Engineer: The target is a Collinsella toxin of the type II toxin-antitoxin RelE/ParE family: MTYKLVITREAEREYEQIVAYLAKTLGSRQAASHFISSFAEKIELVRQNPKSYPPSHLPELAAQGYGSMAVMRYVALFKIKDGHVFITHIFHQSQDYARLV

The starting nanobody is: QVQLQESGGGLVQPGGSLRLSCAASGFTFGSYGMSWVRQAPGEGREWVSYISYGGSLTYYADSVKGRFTIARDNVKNTLYLLMDSLKSDDTAVYYCARPREDGVPIFGVEDYAVWGQGTQVTVSS

Here is the predicted structure of the unmutated complex.
């Protein structure tokens, strides 16, 4: 029942851009640190029991098999395939991200 | 030419420490997450640790968590593994590895396409 975790290059890029934005543009190392730790905690919870998470609230993403989880004001999208949890995208909650997938 | 070259291995007593280095060349090192993978004699490869390209996301195998630290220096194009509290079970050849170009970072050993030659770590009393 243990899933392997995959973070795609796109999600990795988005993660690092968020950390840089919080730490450098907003100048809040505290917010960046909180995002880093919250993301790590949430991703591990999803990896341990990904099927307990509902489909994305956005119909287009749910139809494509995306689950979602909130990390601060961001949403991470994931798919489950062949014993893997794929973290595919991380968007700000205000973005029209169903169109961006 | 894409290359990864590990160094810093050696013989150490239990409880000791080592710092492994992996020099990268021939690609944009700062654009890739990187992993350490090890292989003990007679066993398959075991993923050890991962670090994202910007250094803010790290993961460790349960067997090394709390004892090993992965780090990178994107100016020097170098990946590191700081190993503390070494045990005999840590004896292995340690490899650094880069994921495939199509960009699926893996916490296992699948989908890593570029590997170094490895450096031997031996923990023996």
């Amino acid at each position: 029942m243990t899933y392997k975790l995959v973070i795609t290059r796109e999600a990795e890029r988005e993660y690092e851009q968020i950390v840089a934005y919080l730490a450098k543009t907003l100048g809040s190392r505290q917010a960046a640190s909180h995002f880093i730790s919250s993301f790590a905690e949430k991703i591990e919870l999803v990896r341990q029991n990904p099927k307990s998470y509902p489909p994305s609230h956005l119909p287009e993403l749910a139809a494509q098999g995306y689950g979602s989880m909130a990390v601060m004001r961001y949403v991470a999208l994931f798919k489950i395939k062949d014993g893997h949890v794929f973290i595919t995208h991380i968007f700000h909650q205000s973005q029209d991200y169903a169109r961006l997938v | 030419q894409v290359q990864l070259q590990e160094s810093g291995g050696g013989l150490v007593q239990p409880g000791g420490s080592l710092r492994l280095s992996c020099a990268a060349s021939g690609f944009t090192f700062g654009s890739y997450g990187m992993s350490w993978v090890r292989q003990a004699p007679g066993e398959g490869r075991e993923w050890v640790s991962y670090i994202s390209y910007g250094g803010s996301l790290t993961y460790y195998a349960d067997s090394v968590k709390g004892r090993f630290t992965i780090a990178r220096d994107n100016v020097k194009n170098t990946l590191y593994l700081l190993m503390d509290s070494l045990k005999s079970d840590d004896t292995a050849v340690y490899y650094c590895a880069r994921p495939r170009e199509d960009g699926v970072p893996i916490f296992g050993v699948e989908d890593y396409a570029v590997w170094g030659q490895g450096t031997q770590v031996t923990v023996s009393s």

How does it sit?

Analyst: All structures and outcomes here are computer predictions, with nothing measured in a lab. In sequential numbering, CDR2 gathers around the target helix bearing Glu12, Tyr15 and Glu16. CDR3 lies along the target's Leu5–Ile7 strand, and CDR1 touches target Arg9.

Engineer: What does L57F/G103E/V104I do in the first round?

Analyst: It ranks far higher and becomes the baseline. Phe57 meets target Ile7, Tyr15 and Phe39 as leucine did, perhaps filling that hydrophobic patch better. Glu103 has no stable contact, Ile104 loses valine's packing, and binder Tyr59 gains a hydrogen bond to target Arg47. No single edit can be credited.

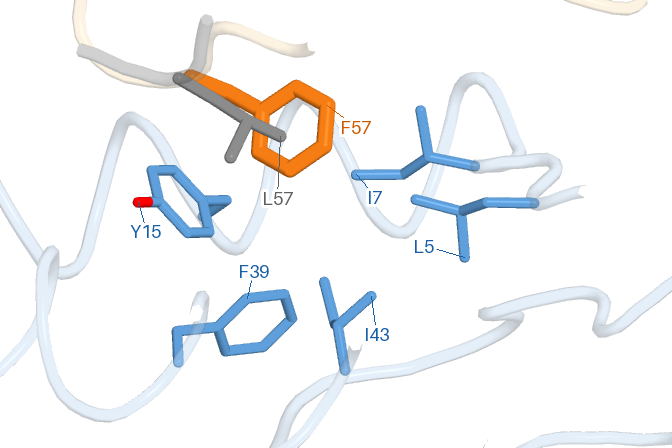
L57F beside target Ile7, Tyr15 and Phe39, with the old side chain gray, the new orange and target residues blue. The close-ups each come from a single predicted structure, whose polar contacts are dashed; only those that persist from model to model count as bonds in the text.

Engineer: And S52D/Y53L/F107L?

Analyst: It ranks far lower, with no reliable pose. Ser52 hydrogen-bonded to target Glu16, so aspartate there may be repelled. Also gone are the rings of Tyr53, on the target helix, and Phe107, on target Lys4 and Leu5.

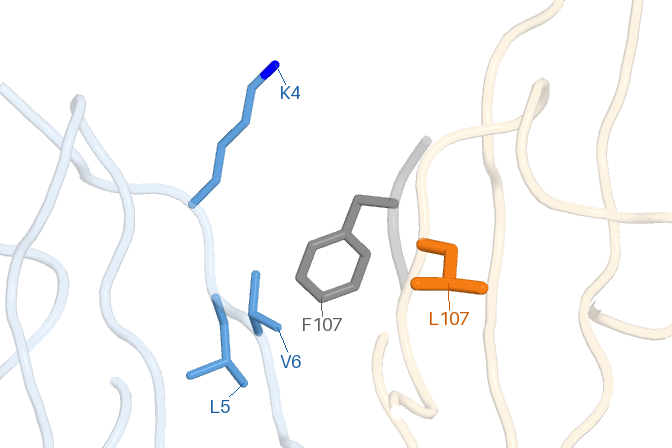
F107L, overlaid on the earlier pose, near target Lys4, Leu5 and Val6.

Engineer: What about Y50H/S52N/Y53E?

Analyst: This is predicted to be very damaging, and the binder cannot be placed with confidence. All three original residues touched target Glu12, Tyr50 through a hydrogen bond. Glu53 would plausibly bring unwelcome negative charge to that acidic surface.

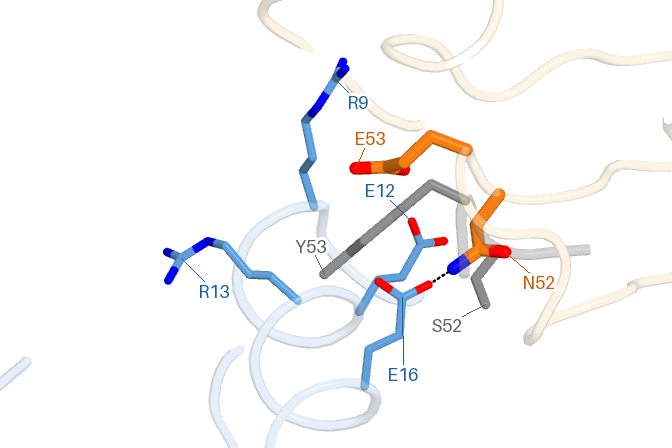
Y53E and S52N with target Arg9, Glu12, Arg13 and Glu16.

Engineer: How does E101G/P105A/G108Q fare?

Analyst: It ranks higher and is carried forward. Gln108 hydrogen-bonds to target His84, where glycine had no lasting contact, and binder Ser31 regains a backbone bond to target Arg9. Either may help. Position 101 stays unengaged, and 105 still only grazes the strand.

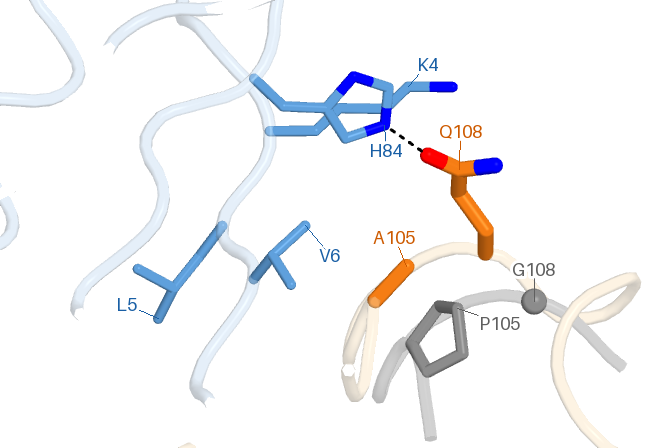
P105A and G108Q near target Leu5, Val6 and His84.

Engineer: What happens with Y32F/Y59F/I104E?

Analyst: Binding is predicted to weaken greatly. Without its hydroxyl, Phe59 still rests on target Leu5 but loses hydrogen bonds to target Glu44 and Arg47. Glu104 loses isoleucine's backbone pairing with target Ile7, and Phe32 merely brushes target Arg9. The missing bonds are a likely cost.

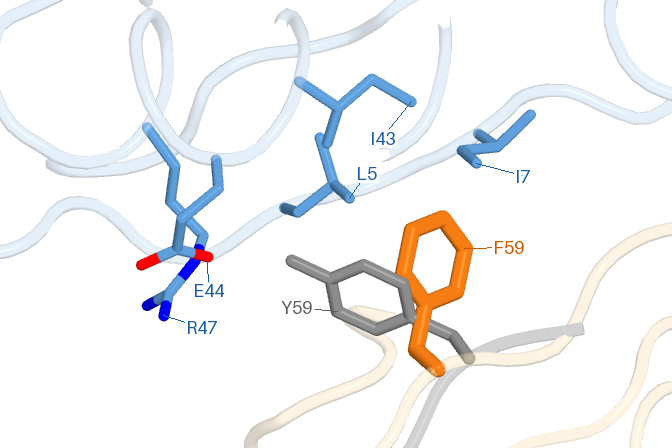
Y59F among target Leu5, Ile43, Glu44 and Arg47.

Engineer: And G54D/Q108P?

Analyst: It ranks far lower, and its placement is uncertain. Gly54's backbone bonded to target Glu16, which aspartate may repel. Proline cannot reproduce Gln108's side-chain bond to target His84 and could distort the loop.

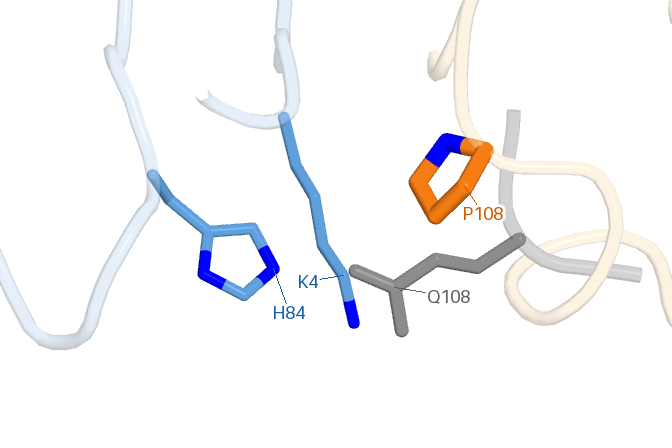
Q108P with target Lys4 and His84.

Engineer: What of Y53I/F57L/Y59R?

Analyst: The prediction is heavy damage. Ile53 trades tyrosine's broad helix packing for a backbone bond to target Glu12, and Leu57 loses target Ile7 and Ile43. Arg59 forms a salt bridge with target Glu44, but nearby target Arg47 may repel it.

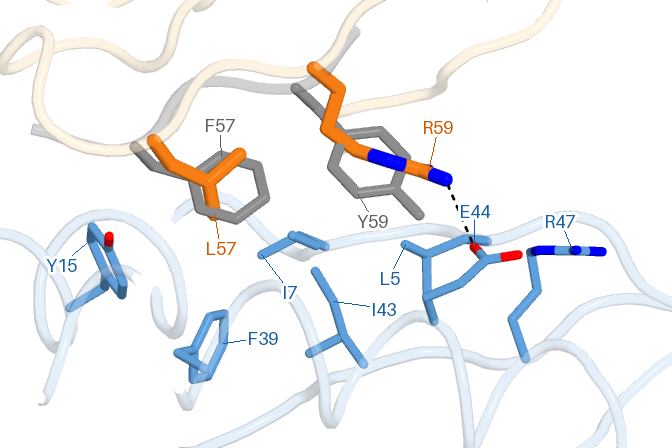
F57L and Y59R near target Ile7, Tyr15, Glu44 and Arg47.

Engineer: Where does S56N/F57L/D102E land?

Analyst: It ranks lower. Asn56 keeps serine's bonds to target Glu16 but no longer packs against target Tyr15, and Leu57 loses target Ile43. Glu102 gives up aspartate's salt bridge and backbone bond with target Arg9, so equal charge does not guarantee equal contacts.

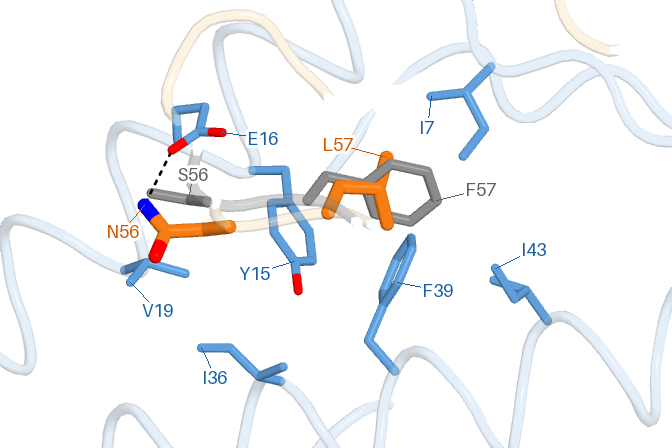
S56N and F57L beside target Tyr15, Glu16, Val19 and Ile43.

Engineer: How about Y53T/I104M?

Analyst: Predicted binding weakens sharply. Thr53 makes a backbone bond to target Glu12 but seems too small to cover the helix as tyrosine did. Met104 exchanges the backbone pairing with target Ile7 for glancing contacts.

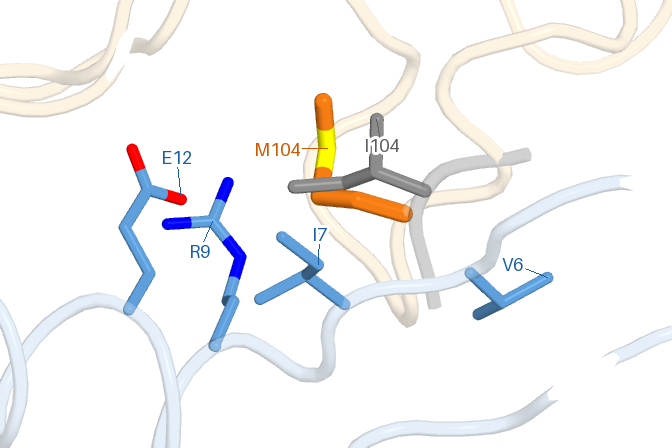
I104M near target Val6, Ile7 and Arg9.

Engineer: And S56G/A105L/F107G?

Analyst: That ranks far lower. Gly56 bonds through its backbone but loses serine's side-chain bond to target Glu16 and packing against target Tyr15 and Val19. Gly107 sheds most of the ring's contacts, while Leu105 gains packing on target Val6. This round cannot separate their effects.

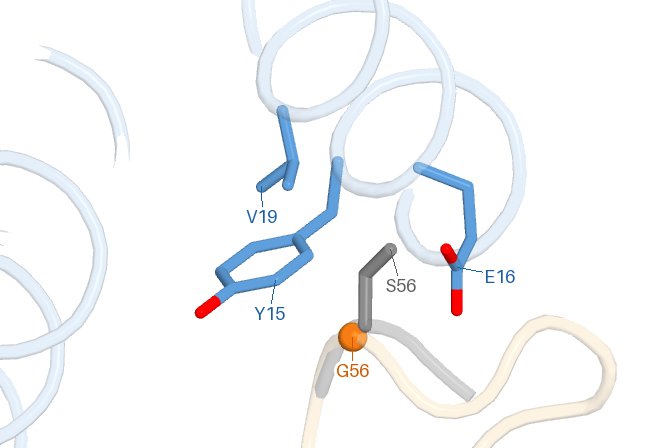
S56G beside target Tyr15, Glu16 and Val19.

Engineer: What does F57L/E103R give?

Analyst: It is predicted to be strongly damaging. Leu57 loses target Ile7 and Ile43, and binder Tyr59 loses its bond to target Glu44. Glu103 skimmed the strand, whereas Arg103 grazes target Arg9, possibly an unfavorable meeting of like charges.

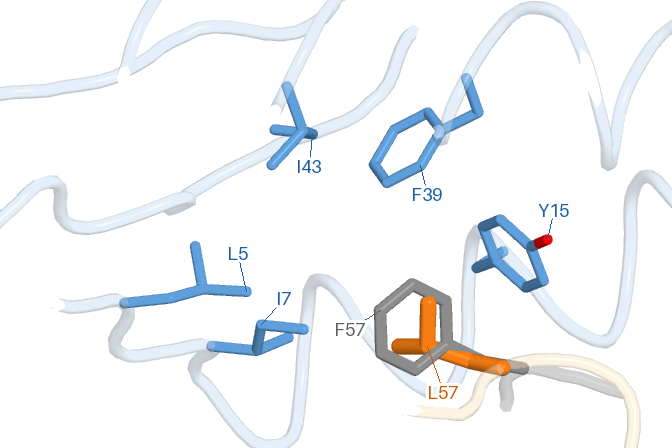
F57L among target Ile7, Tyr15, Phe39 and Ile43.

Engineer: What about Y53K/I104V/F107Y?

Analyst: It ranks far below the baseline. Lys53 only skims target Glu12 and Glu16, suggesting that opposite charge cannot replace tyrosine's packing. Val104 loses the backbone bond to target Ile7. Tyr107 adds a hydrogen bond to target His84 without rescuing the design.

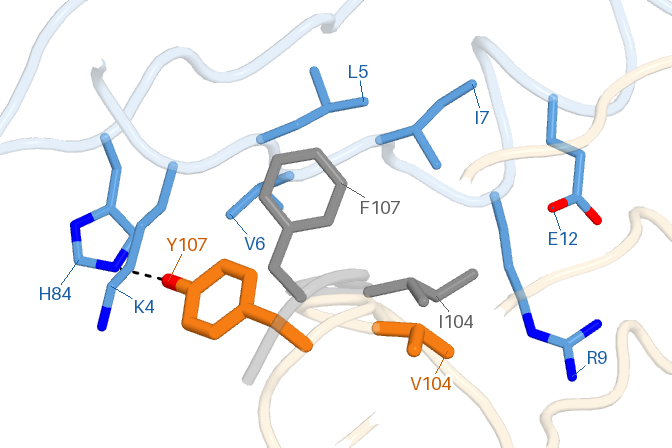
F107Y and I104V near target Lys4, Leu5, Ile7 and His84.

Engineer: And I106L/D111G?

Analyst: This is predicted to strengthen binding and becomes the baseline. Leu106 gives up isoleucine's packing and backbone bond to target Leu5, and position 111 remains unengaged. Binder Glu103 now packs against target Arg9, and Phe107 against target Ile7, but other hydrogen bonds disappear, including Gln108's. The contacts don't clearly explain the gain.

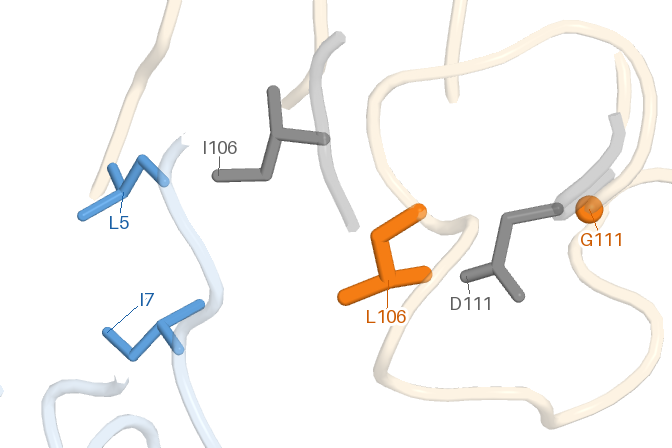
I106L and D111G with target Leu5 and Ile7.

Engineer: How does S31D/F107G do?

Analyst: It is predicted to be tolerated, ranking about level, so the baseline stays. Gly107 loses the packing on target Leu5 and Ile7. Asp31 adds a backbone bond to target Arg9, and binder Phe57 and Tyr59 reach target Ile43, perhaps compensating.

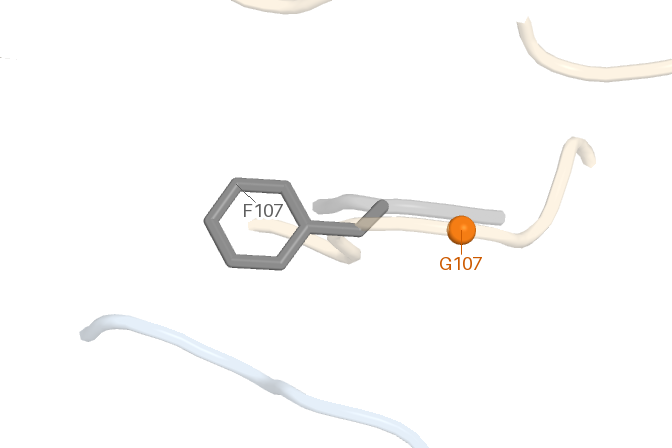
F107G, with the old binder overlaid on the new pose.

Engineer: And G54A/F107G/E110I?

Analyst: The rank is essentially unchanged, and the edits are not kept. Ala54 retains the backbone bond to target Glu16 and adds packing there, so a methyl group appears to fit. Gly107 again leaves the strand, and position 110 has no stable contact either way.

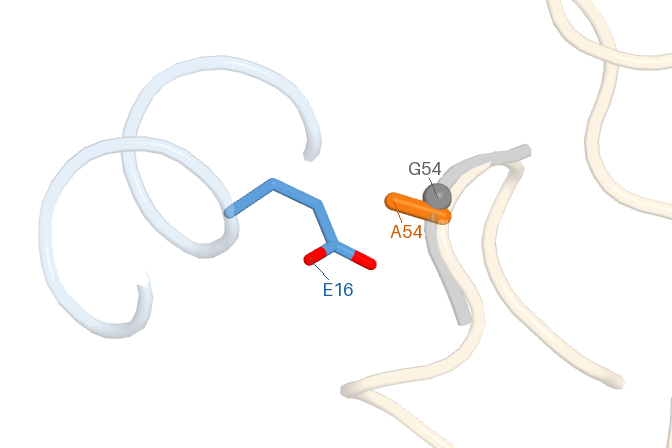
G54A beside target Glu16.

Engineer: What comes of Y50T/I104F?

Analyst: It ranks far lower. Thr50 loses tyrosine's bond and packing with target Glu12, while Phe104 presses on target Thr8 and Phe86, replacing light contacts. The pose shifts, and binder Ser52 and Tyr53 lose contacts with target Glu16. Either a lost anchor or added bulk could be responsible.

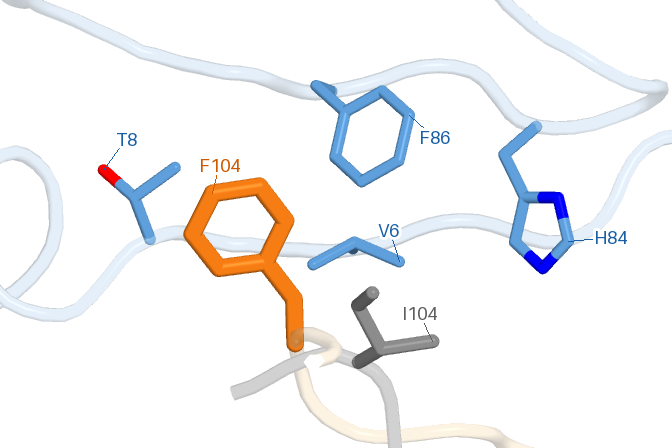
I104F near target Val6, Thr8, His84 and Phe86.

Engineer: What about F57L/F107G/G111D?

Analyst: Binding is predicted to weaken. Leu57 keeps target Tyr15 but loses target Ile7, Gly107 leaves the strand, and Asp111 makes no lasting contact. Since F107G was tolerated on this baseline, the two reversions are the likelier causes.

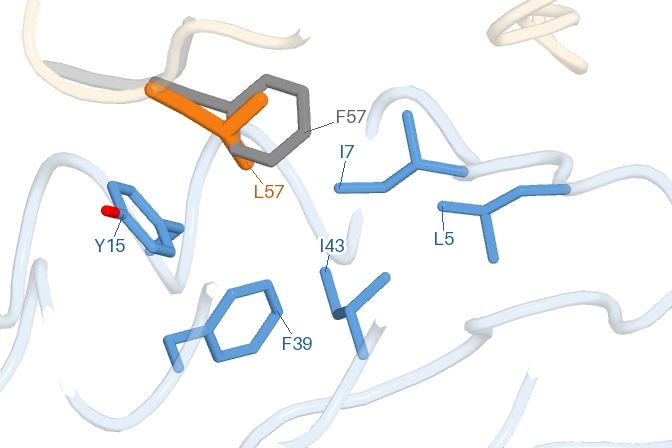
F57L with target Ile7, Tyr15 and Phe39.

Engineer: Which design comes out best, and what does this target want?

Analyst: The best carries L57F/E101G/G103E/V104I/P105A/I106L/G108Q/D111G and ranks far above the start, with a confidently predicted interface: QVQLQESGGGLVQPGGSLRLSCAASGFTFGSYGMSWVRQAPGEGREWVSYISYGGSFTYYADSVKGRFTIARDNVKNTLYLLMDSLKSDDTAVYYCARPRGDEIALFQVEGYAVWGQGTQVTVSS

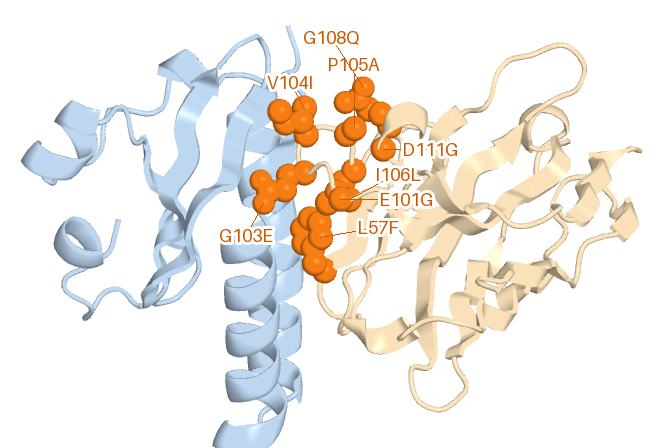
The final complex, target pale blue and binder pale orange, with side chains that differ from the start as orange spheres.

Analyst: Edits always come in groups here, so individual preferences are inferred. The predictions favor an aromatic CDR2: Tyr50 bonding to target Glu12, Tyr53 covering the helix, Phe57 against target Ile7 and Tyr15, and Tyr59 bonding to target Arg47. Between them, the binder's small Ser52, Gly54, Gly55 and Ser56 supply hydrogen bonds to target Glu16, with alanine tolerated at 54.

In CDR3, they favor Glu103, which ends up salt-bridged to target Arg9, and isoleucine at 104 despite its light contacts. Binder Phe107 appears dispensable in the final setting. They disfavor acidic residues at binder positions 52 to 54, leucine at 57, and replacing the tyrosines at 50, 53 or 59, even for an apparently attractive charge pair.